A lone arginine is the only positively charged residue in this site on a bacterial peroxisomal trans-2-enoyl-CoA reductase. It sits just before a β-strand, and the rest of the site is largely nonpolar helix and loop surface, with a few acidic side chains.

The target sequence is: MGLVRSAALEFATDGIRVNGIAPGVIRSAQTLDPVNSLGEEGLATFAQTVPLGRVGNPEDIADVAAFLVSDKARYLTGQVIAVDGGTTISL

The 78-residue minibinder starts as: SPEDEIAGLEIIIQLPGEPKDILIIEMIGKDFKEVLRLALEKLKKLGYDMDKAKVYAYGNPPEDAEKIIEEFLEKARQ

Computed backbone of the complex, before any changes:
């Protein structure tokens, strides 16, 4: 049982929600490094495999994070949300 | 593989309130800085009391993760 599910169950009676995010490939200084990571060409190639047609940006992840802790997500707990442009369901 | 480069770090954001929330983000080292900075800025804009926010790093954090977290929290509190 994963950390998120276990913590969500334990803390639910205290009114505490626990959720997680599993990011896909993100465009960043690290992934743009062609020596130690994908580089611009590697990111462009990987983007062709992503159903939404692009790799993610840090803002894509941060927006979901802010949503999950907001009152708009008040009935969501124990969920790990893949924020990956559809990558994991296209395999 | 690209997927393997996004794992290895868990950031836990704990916000006081009713209800209290714990957010866990799985990401790789350098990527956590930009994501964390943006997430804290968005939480401040949502009206959370950033003075009471706590952020923890688990898994395989960069050596300077605690310093970076403190800097980002302090900036969000301004």
């Amino acid at each position: 049982m994963g950390l998120v599910r276990s913590a969500a169950l334990e803390f639910a009676t205290d009114g505490i929600r626990v959720n997680g995010i599993a990011p896909g490939v993100i465009r960043s200084a690290q992934t743009l490094d062609p020596v130690n990571s994908l580089g611009e060409e590697g990111l462009a190639t990987f983007a062709q495999t992503v159903p939404l047609g692009r790799v993610g940006n840090p803002e894509d992840i941060a927006d979901v994070a802010a949503f999950l802790v907001s009152d708009k997500a008040r009935y969501l707990t124990g969920q790990v949300i893949a924020v990956d442009g559809g990558t994991t369901i296209s395999l | 593989s690209p997927e393997d480069e996004i794992a290895g770090l868990e950031i836990i954001i704990q916000l006081p309130g009713e209800p209290k929330d714990i957010l866990i983000i799985e990401m790789i080292g350098k990527d956590f800085k930009e994501v964390l900075r943006l997430a804290l800025e968005k939480l401040k804009k949502l009206g959370y009391d950033m003075d009471k926010a706590k952020v923890y790093a688990y898994g395989n954090p960069p050596e300077d993760a605690e310093k970076i977290i403190e800097e980002f929290l302090e900036k969000a509190r301004q």

No affinity measurement underlies what follows; structures and outcomes alike are predictions. Each variant is made from the best design so far, called the parent sequence, and succeeds it only by ranking higher. Target residues are marked as such, and all others belong to the binder.

The first variant changes I to Y at position 25, in the second strand. The starting design cannot be placed reliably on the target, so the contacts of I25 are unknown. The predicted effect on binding is negative. The variant is not reliably placed either, which leaves the decline unexplained.

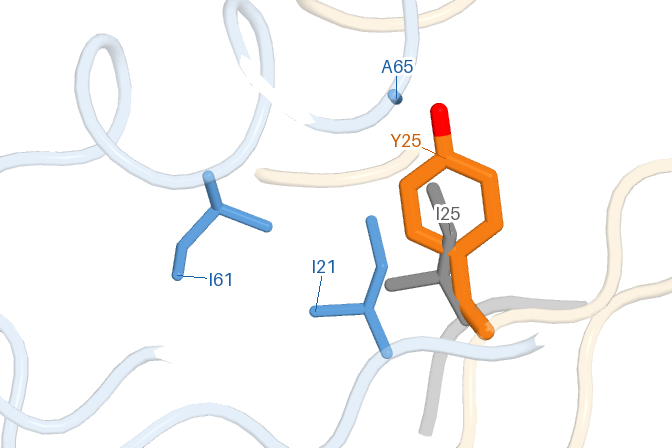
I to Y at position 25, with the old side chain in gray, the new one in orange, and target I21, I61 and A65 in blue. Each close-up shows one of several predicted models, with close polar atoms joined by dashes; only those that persist from model to model count as bonds in the text.

A replacement of P to I at position 19 alters a loop residue whose contacts are likewise unknown. The result is predicted to be a better binder than the parent sequence. The complex now has a defined arrangement, with I19 resting against target I16. Nonpolar contact or a freer backbone may help in this background, and I19 is carried forward.

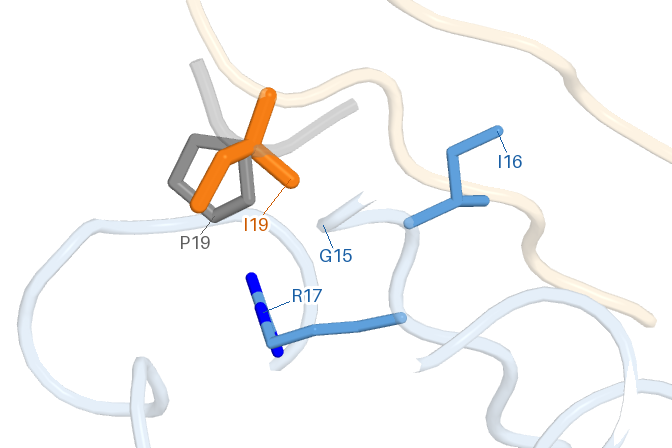
P to I at position 19, beside target G15, I16 and R17.

The next variant combines L to K at position 15, I to Y at position 24 and Y to F at position 48. In the loops, L15 has no lasting partner and Y48 hydrogen-bonds to the backbone of target V69. In the second strand, I24 lies against target L3 and pairs its backbone with target N19 and I21. With these replacements in place, the binder is predicted to outperform the parent sequence by far, and all three are kept.

Y24 preserves the pairing and reaches target L3, V4 and V18, while K15 grazes target D71 and F48 rests on target V69. Elsewhere, I25 meets target P23 and D31 loses its hydrogen bond to target S28. Wider nonpolar coverage by Y24 is a plausible contributor, but this variant cannot apportion the credit.

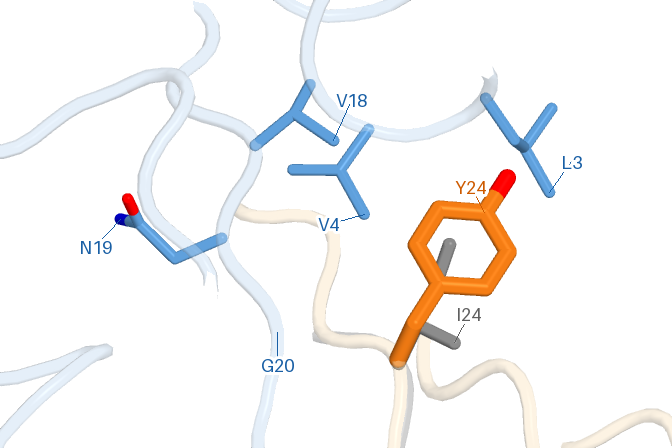
I to Y at position 24, with target L3, V4, V18, N19 and G20.

In the first helix, L46 lies against target A66. Changing L to I at position 46 reduces the predicted affinity. I46 only brushes that alanine, perhaps because a side chain that branches nearer the backbone puts less bulk where the target can meet it.

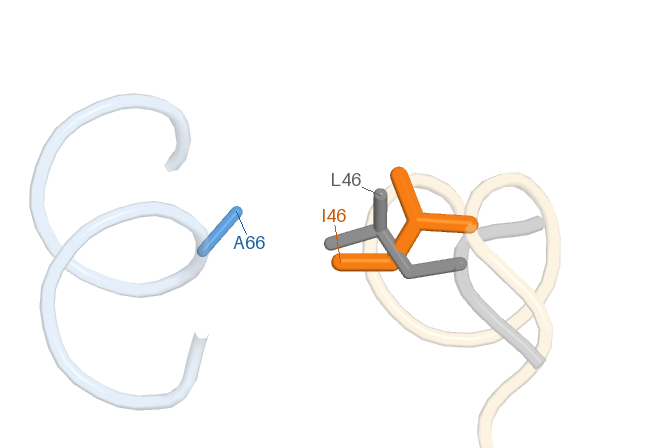
L to I at position 46, facing target A66.

E26, in the second strand, bonds through its backbone to target I21 and touches target A22. Given E to P at position 26, the binder is expected to bind far worse. P26 touches target I21 without the backbone bond, and I13 parts from target V69. Proline has no amide hydrogen and fits poorly in a regular strand, so it probably disrupts the pairing between the chains.

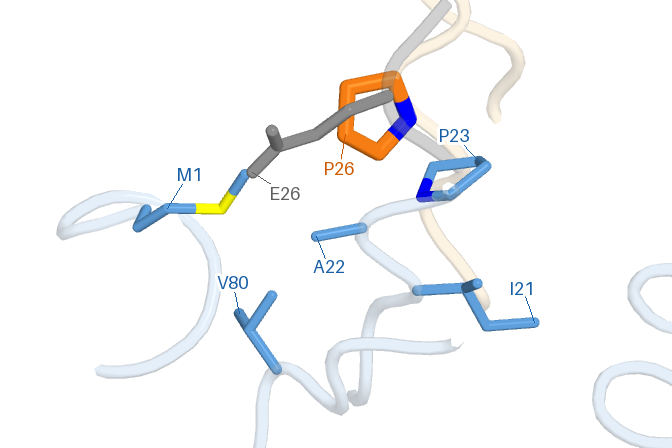
E to P at position 26, near target I21, A22 and P23.

A39 faces target A62 from the first helix. The binder bearing A to Q at position 39 falls far below the parent sequence in the prediction. No dependable bound arrangement remains, and a reasonable inference is that glutamine is too large for the space between the helices.

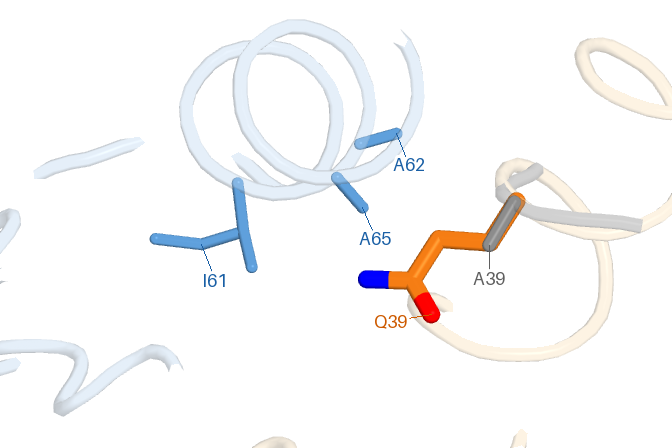
A to Q at position 39, opposite target I61, A62 and A65.

One helical turn along, L43 makes only glancing contact with target A66 and V69. For L to F at position 43, the computed binding outlook is positive. F43 settles against target A65, A66 and V69, suggesting that the ring fills space that leucine leaves open. Farther away, K30 meets target Q30, D31 regains its bond to target S28, and E34 bonds to the backbone of target A29. This variant becomes the parent sequence.

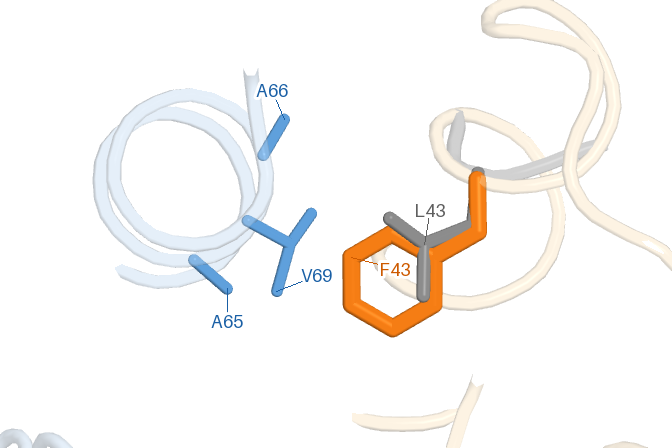
L to F at position 43, with target A65, A66 and V69.

L38, on the same helix, touches target P58 and E59. With L to F at position 38, predicted binding is on par with the parent sequence. The ring keeps the same partners, and D21 comes against target R17. Extra nonpolar bulk appears to offer little here, so leucine stays.

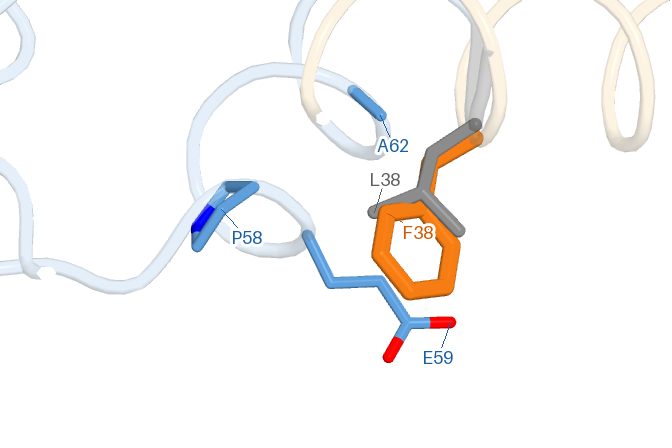
L to F at position 38, near target P58, E59 and A62.

A replacement of L to E at position 38 puts a charge where leucine meets target P58 and E59. In the model, this binder matches the parent sequence. E38 touches target E59 despite their like charges. E26, D31 and A39 gain contact with target M1, Q30 and A62, respectively, while the contacts of K30, D31 and E34 that arrived with F43 disappear. These shifts may offset one another, or the position may simply be tolerant.

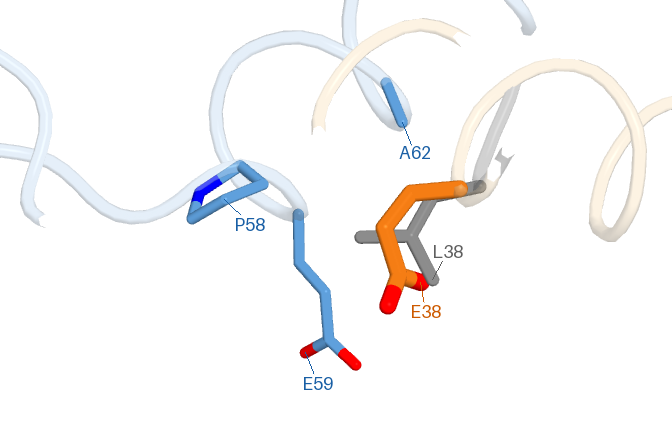
L to E at position 38, near target P58, E59 and A62.

Another variant joins P to S at position 2, I to E at position 19 and Y to I at position 24. Beforehand, the loop residue P2 has no stable partner, I19 touches target G15 and I16, and Y24 covers target L3, V4 and V18. Together the replacements lower the predicted affinity.

S2 remains unengaged, E19 gives up its packing and lies near the like charge of target D71, and I24 keeps the backbone pairing but loses target V18. K20 gains a backbone bond to target R17 and D31 rests on target S28 and Q30, while E34 loses its bond to target A29. Repulsion at position 19, reduced coverage at 24, or both could be responsible.

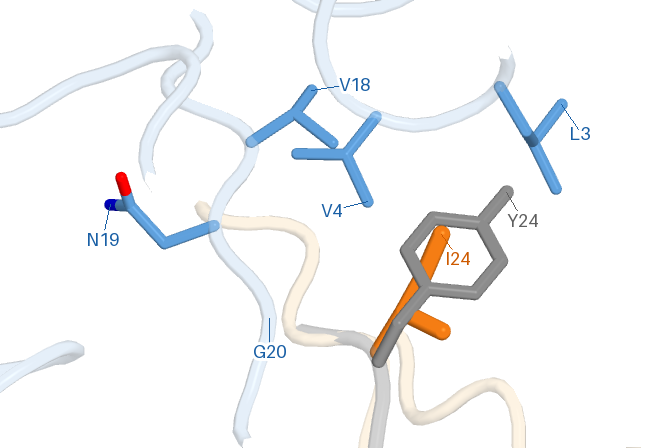
Y to I at position 24, with target L3, V4, V18, N19 and G20.

The loop residue F48 rests on target V69. Given F to Y at position 48, the binder is expected to bind no differently. Tyrosine keeps that contact and adds a hydrogen bond to the valine's backbone. Either ring seems to serve, which suggests that the earlier joint gain owes more to position 15 or 24. F48 remains.

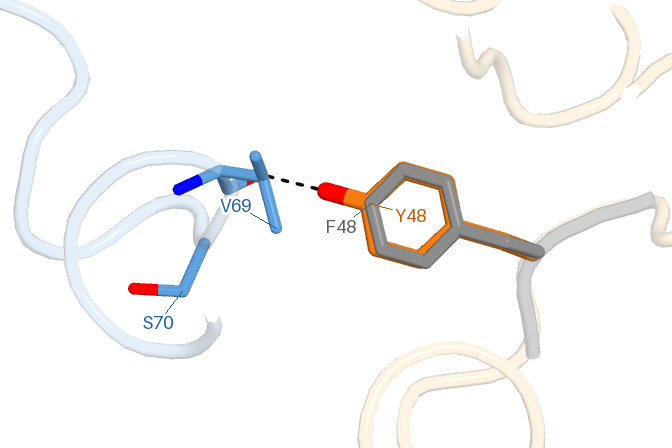
F to Y at position 48, beside target V69 and S70.

In the current parent sequence, A39 only skims target A62 and A65. The variant bearing A to F at position 39 is predicted to perform far worse. Although the ring contacts target I61, A62 and A65, L23 loses target V69, K30 loses target Q30, and K42 loses target E59. The added bulk probably wedges the surfaces apart, so that a local gain in contact costs packing elsewhere.

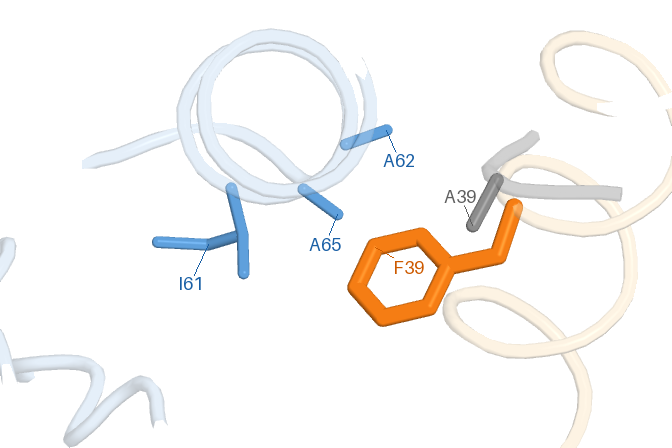
A to F at position 39, opposite target I61, A62 and A65.

Changing I to P at position 19 restores the starting residue where isoleucine touches target G15 and I16. The predicted effect on binding is positive, and P19 is carried forward. Proline touches only target G15, so the contacts do not explain the gain. Because the opposite replacement is favored in the starting design, the preference seems to depend on the rest of the binder; a stiffer loop may help once the surrounding interface is established.

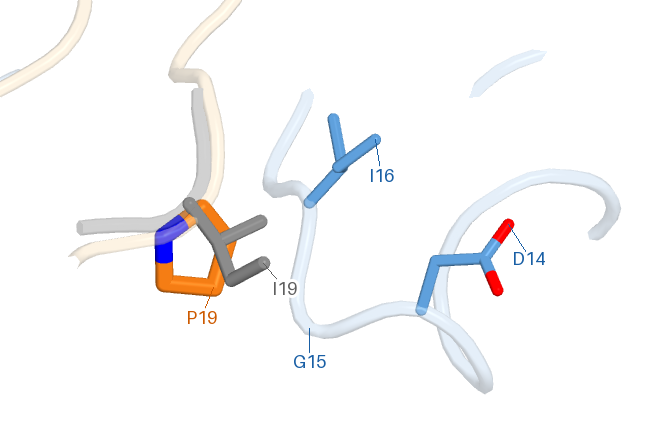
I to P at position 19, beside target D14, G15 and I16.

At the beginning of the second strand, D21 forms a salt bridge with target R17 and touches target V69. A change of D to W at position 21 gives what is computed to be a far poorer binder. W21 contacts target I16, R17 and V69 and hydrogen-bonds to the valine's backbone, but the salt bridge is gone. The cost could lie in the lost charge or in accommodating so large a ring.

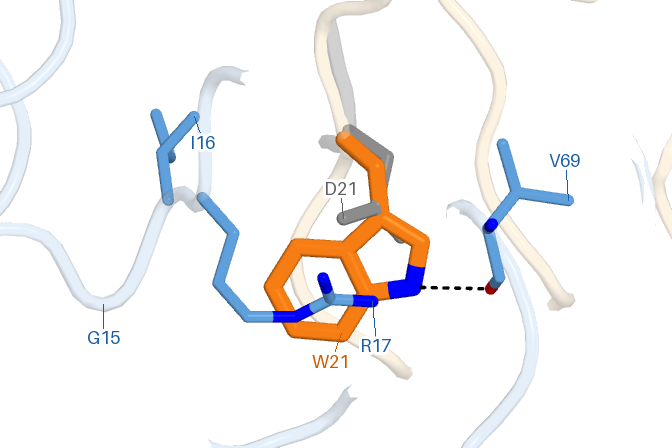
D to W at position 21, among target G15, I16, R17 and V69.

Y24 covers target L3, V4 and V18 while pairing with target N19 and I21. With Y to F at position 24 in place, the binder matches the parent sequence in predicted binding. All these contacts persist, implying that the ring does the packing and the hydroxyl is dispensable. Tyrosine is retained.

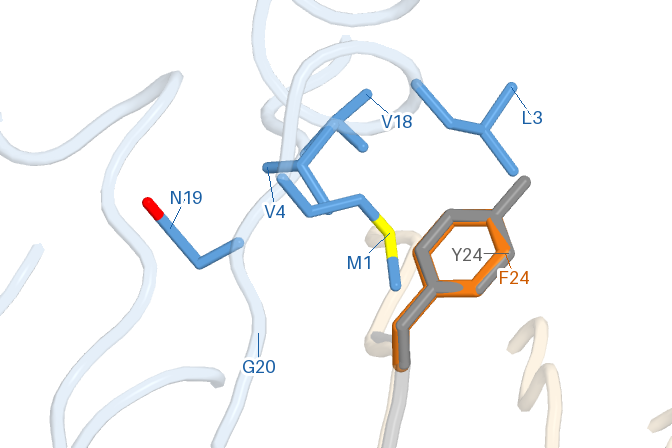
Y to F at position 24, with target L3, V4, V18 and N19.

E34, in the first helix, lies against target P58. The replacement of E to Y at position 34 is neutral for predicted affinity. Y34 keeps that contact and also reaches target S28, but the extra contact with a small polar loop residue apparently adds little.

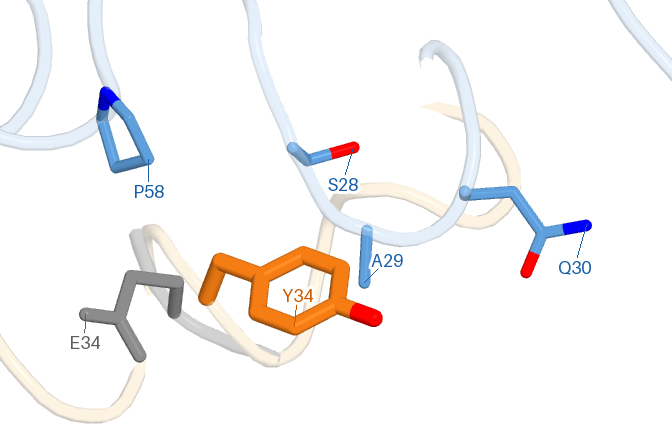
E to Y at position 34, near target S28, A29, Q30 and P58.

A change of D to L at position 21 removes the aspartate that pairs with target R17 and touches target V69. This variant is expected to bind about as well as the parent sequence. L21 lies against both residues and I28 gains target P23, while E26 loses target A22 and D31 loses its backbone bond to target Q30. The salt bridge thus looks replaceable, making size or shape the likelier difficulty with tryptophan. D21 stays.

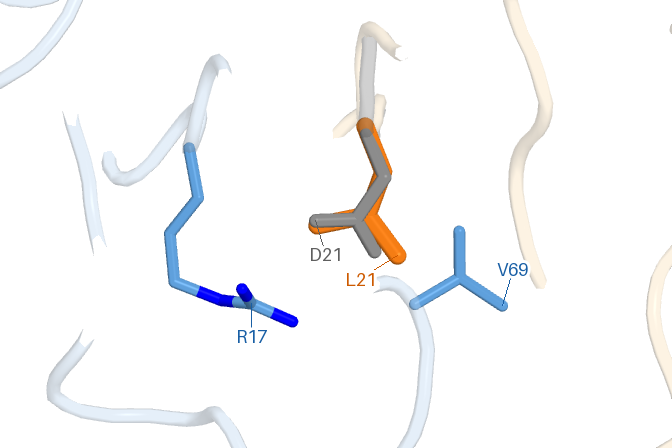
D to L at position 21, with target R17 and V69.

A replacement of A to Y at position 39 alters the alanine that lightly touches target A62 and A65. The resulting binder is predicted to underperform the parent sequence. Y39 meets target I61 and A62, while V35 loses its contact with target I61. The penalty is smaller than for glutamine or phenylalanine, but crowding is again a likely cause.

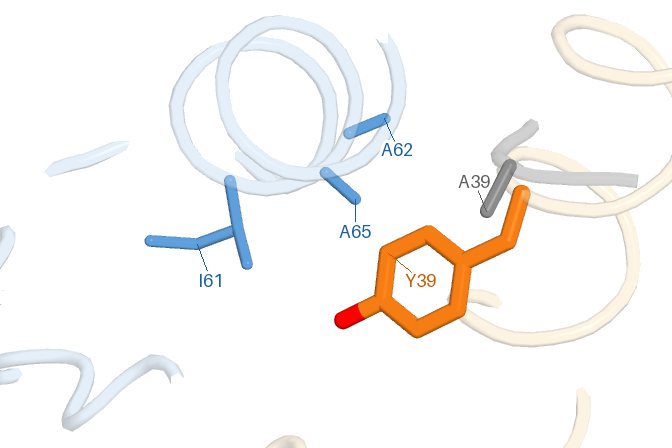
A to Y at position 39, opposite target I61, A62 and A65.

Y58, in the third strand, has no persistent contact with the target. For Y to L at position 58, the computed binding outlook is neutral. L58 is equally unengaged, as would be expected of a position outside the interface.

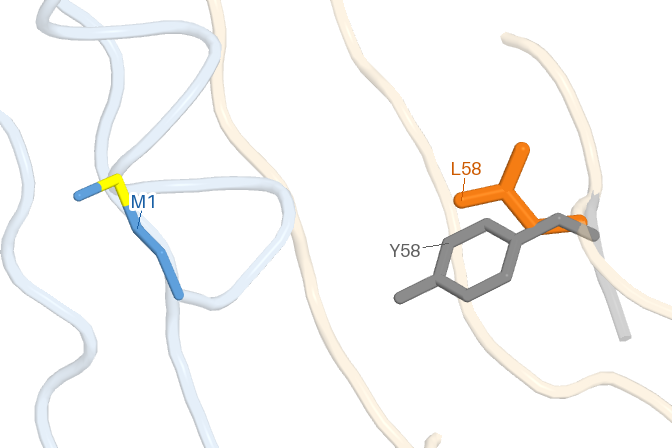
Y to L at position 58, shown with target M1.

The best design overall is the variant that restores P19, and it is predicted to bind far better than the start. Its net replacements are L to K at position 15, I to Y at position 24, L to F at position 43 and Y to F at position 48.

Its sequence is: SPEDEIAGLEIIIQKPGEPKDILYIEMIGKDFKEVLRLALEKFKKLGFDMDKAKVYAYGNPPEDAEKIIEEFLEKARQ

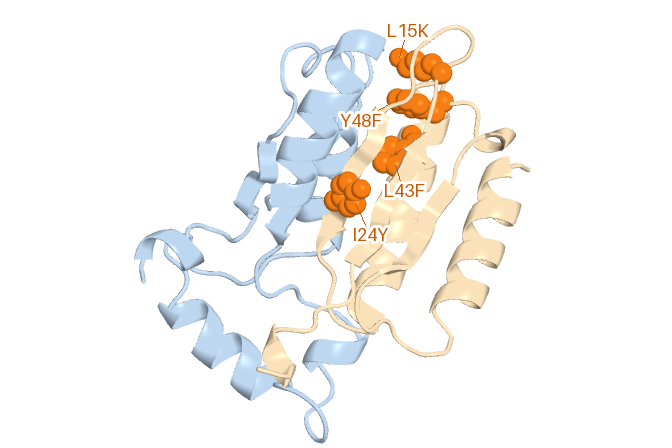
The whole final complex, with the target in pale blue, the binder in pale orange, and side chains that differ from the start as orange spheres.

The predictions favor a binder that pairs a strand with the target's strand and lays a helix against its helical surface. The backbones of I22, Y24 and E26 bond to target R17, N19 and I21, and proline at position 26 is strongly disfavored. Nonpolar side chains at positions 22 to 25 pack around this pairing, with either tyrosine or phenylalanine at 24 covering target L3, V4 and V18. Beside target R17, position 21 accepts aspartate or leucine but not tryptophan. K15 forms a salt bridge with target D71 in the final model, although its contribution is never isolated, and the preference at position 19 depends on context.

Along the helix, the predictions favor matching side-chain size to the available room: alanine at 39 opposite target A62 and A65, phenylalanine at 43 over target A65, A66 and V69, and leucine rather than isoleucine at 46. K42 adds a salt bridge with target D63, and either phenylalanine or tyrosine at loop position 48 covers target V69. Positions 34, 38 and 58 tolerate the replacements tried. The most consistent warning is against bulk at position 39, where every larger side chain tested weakens predicted binding.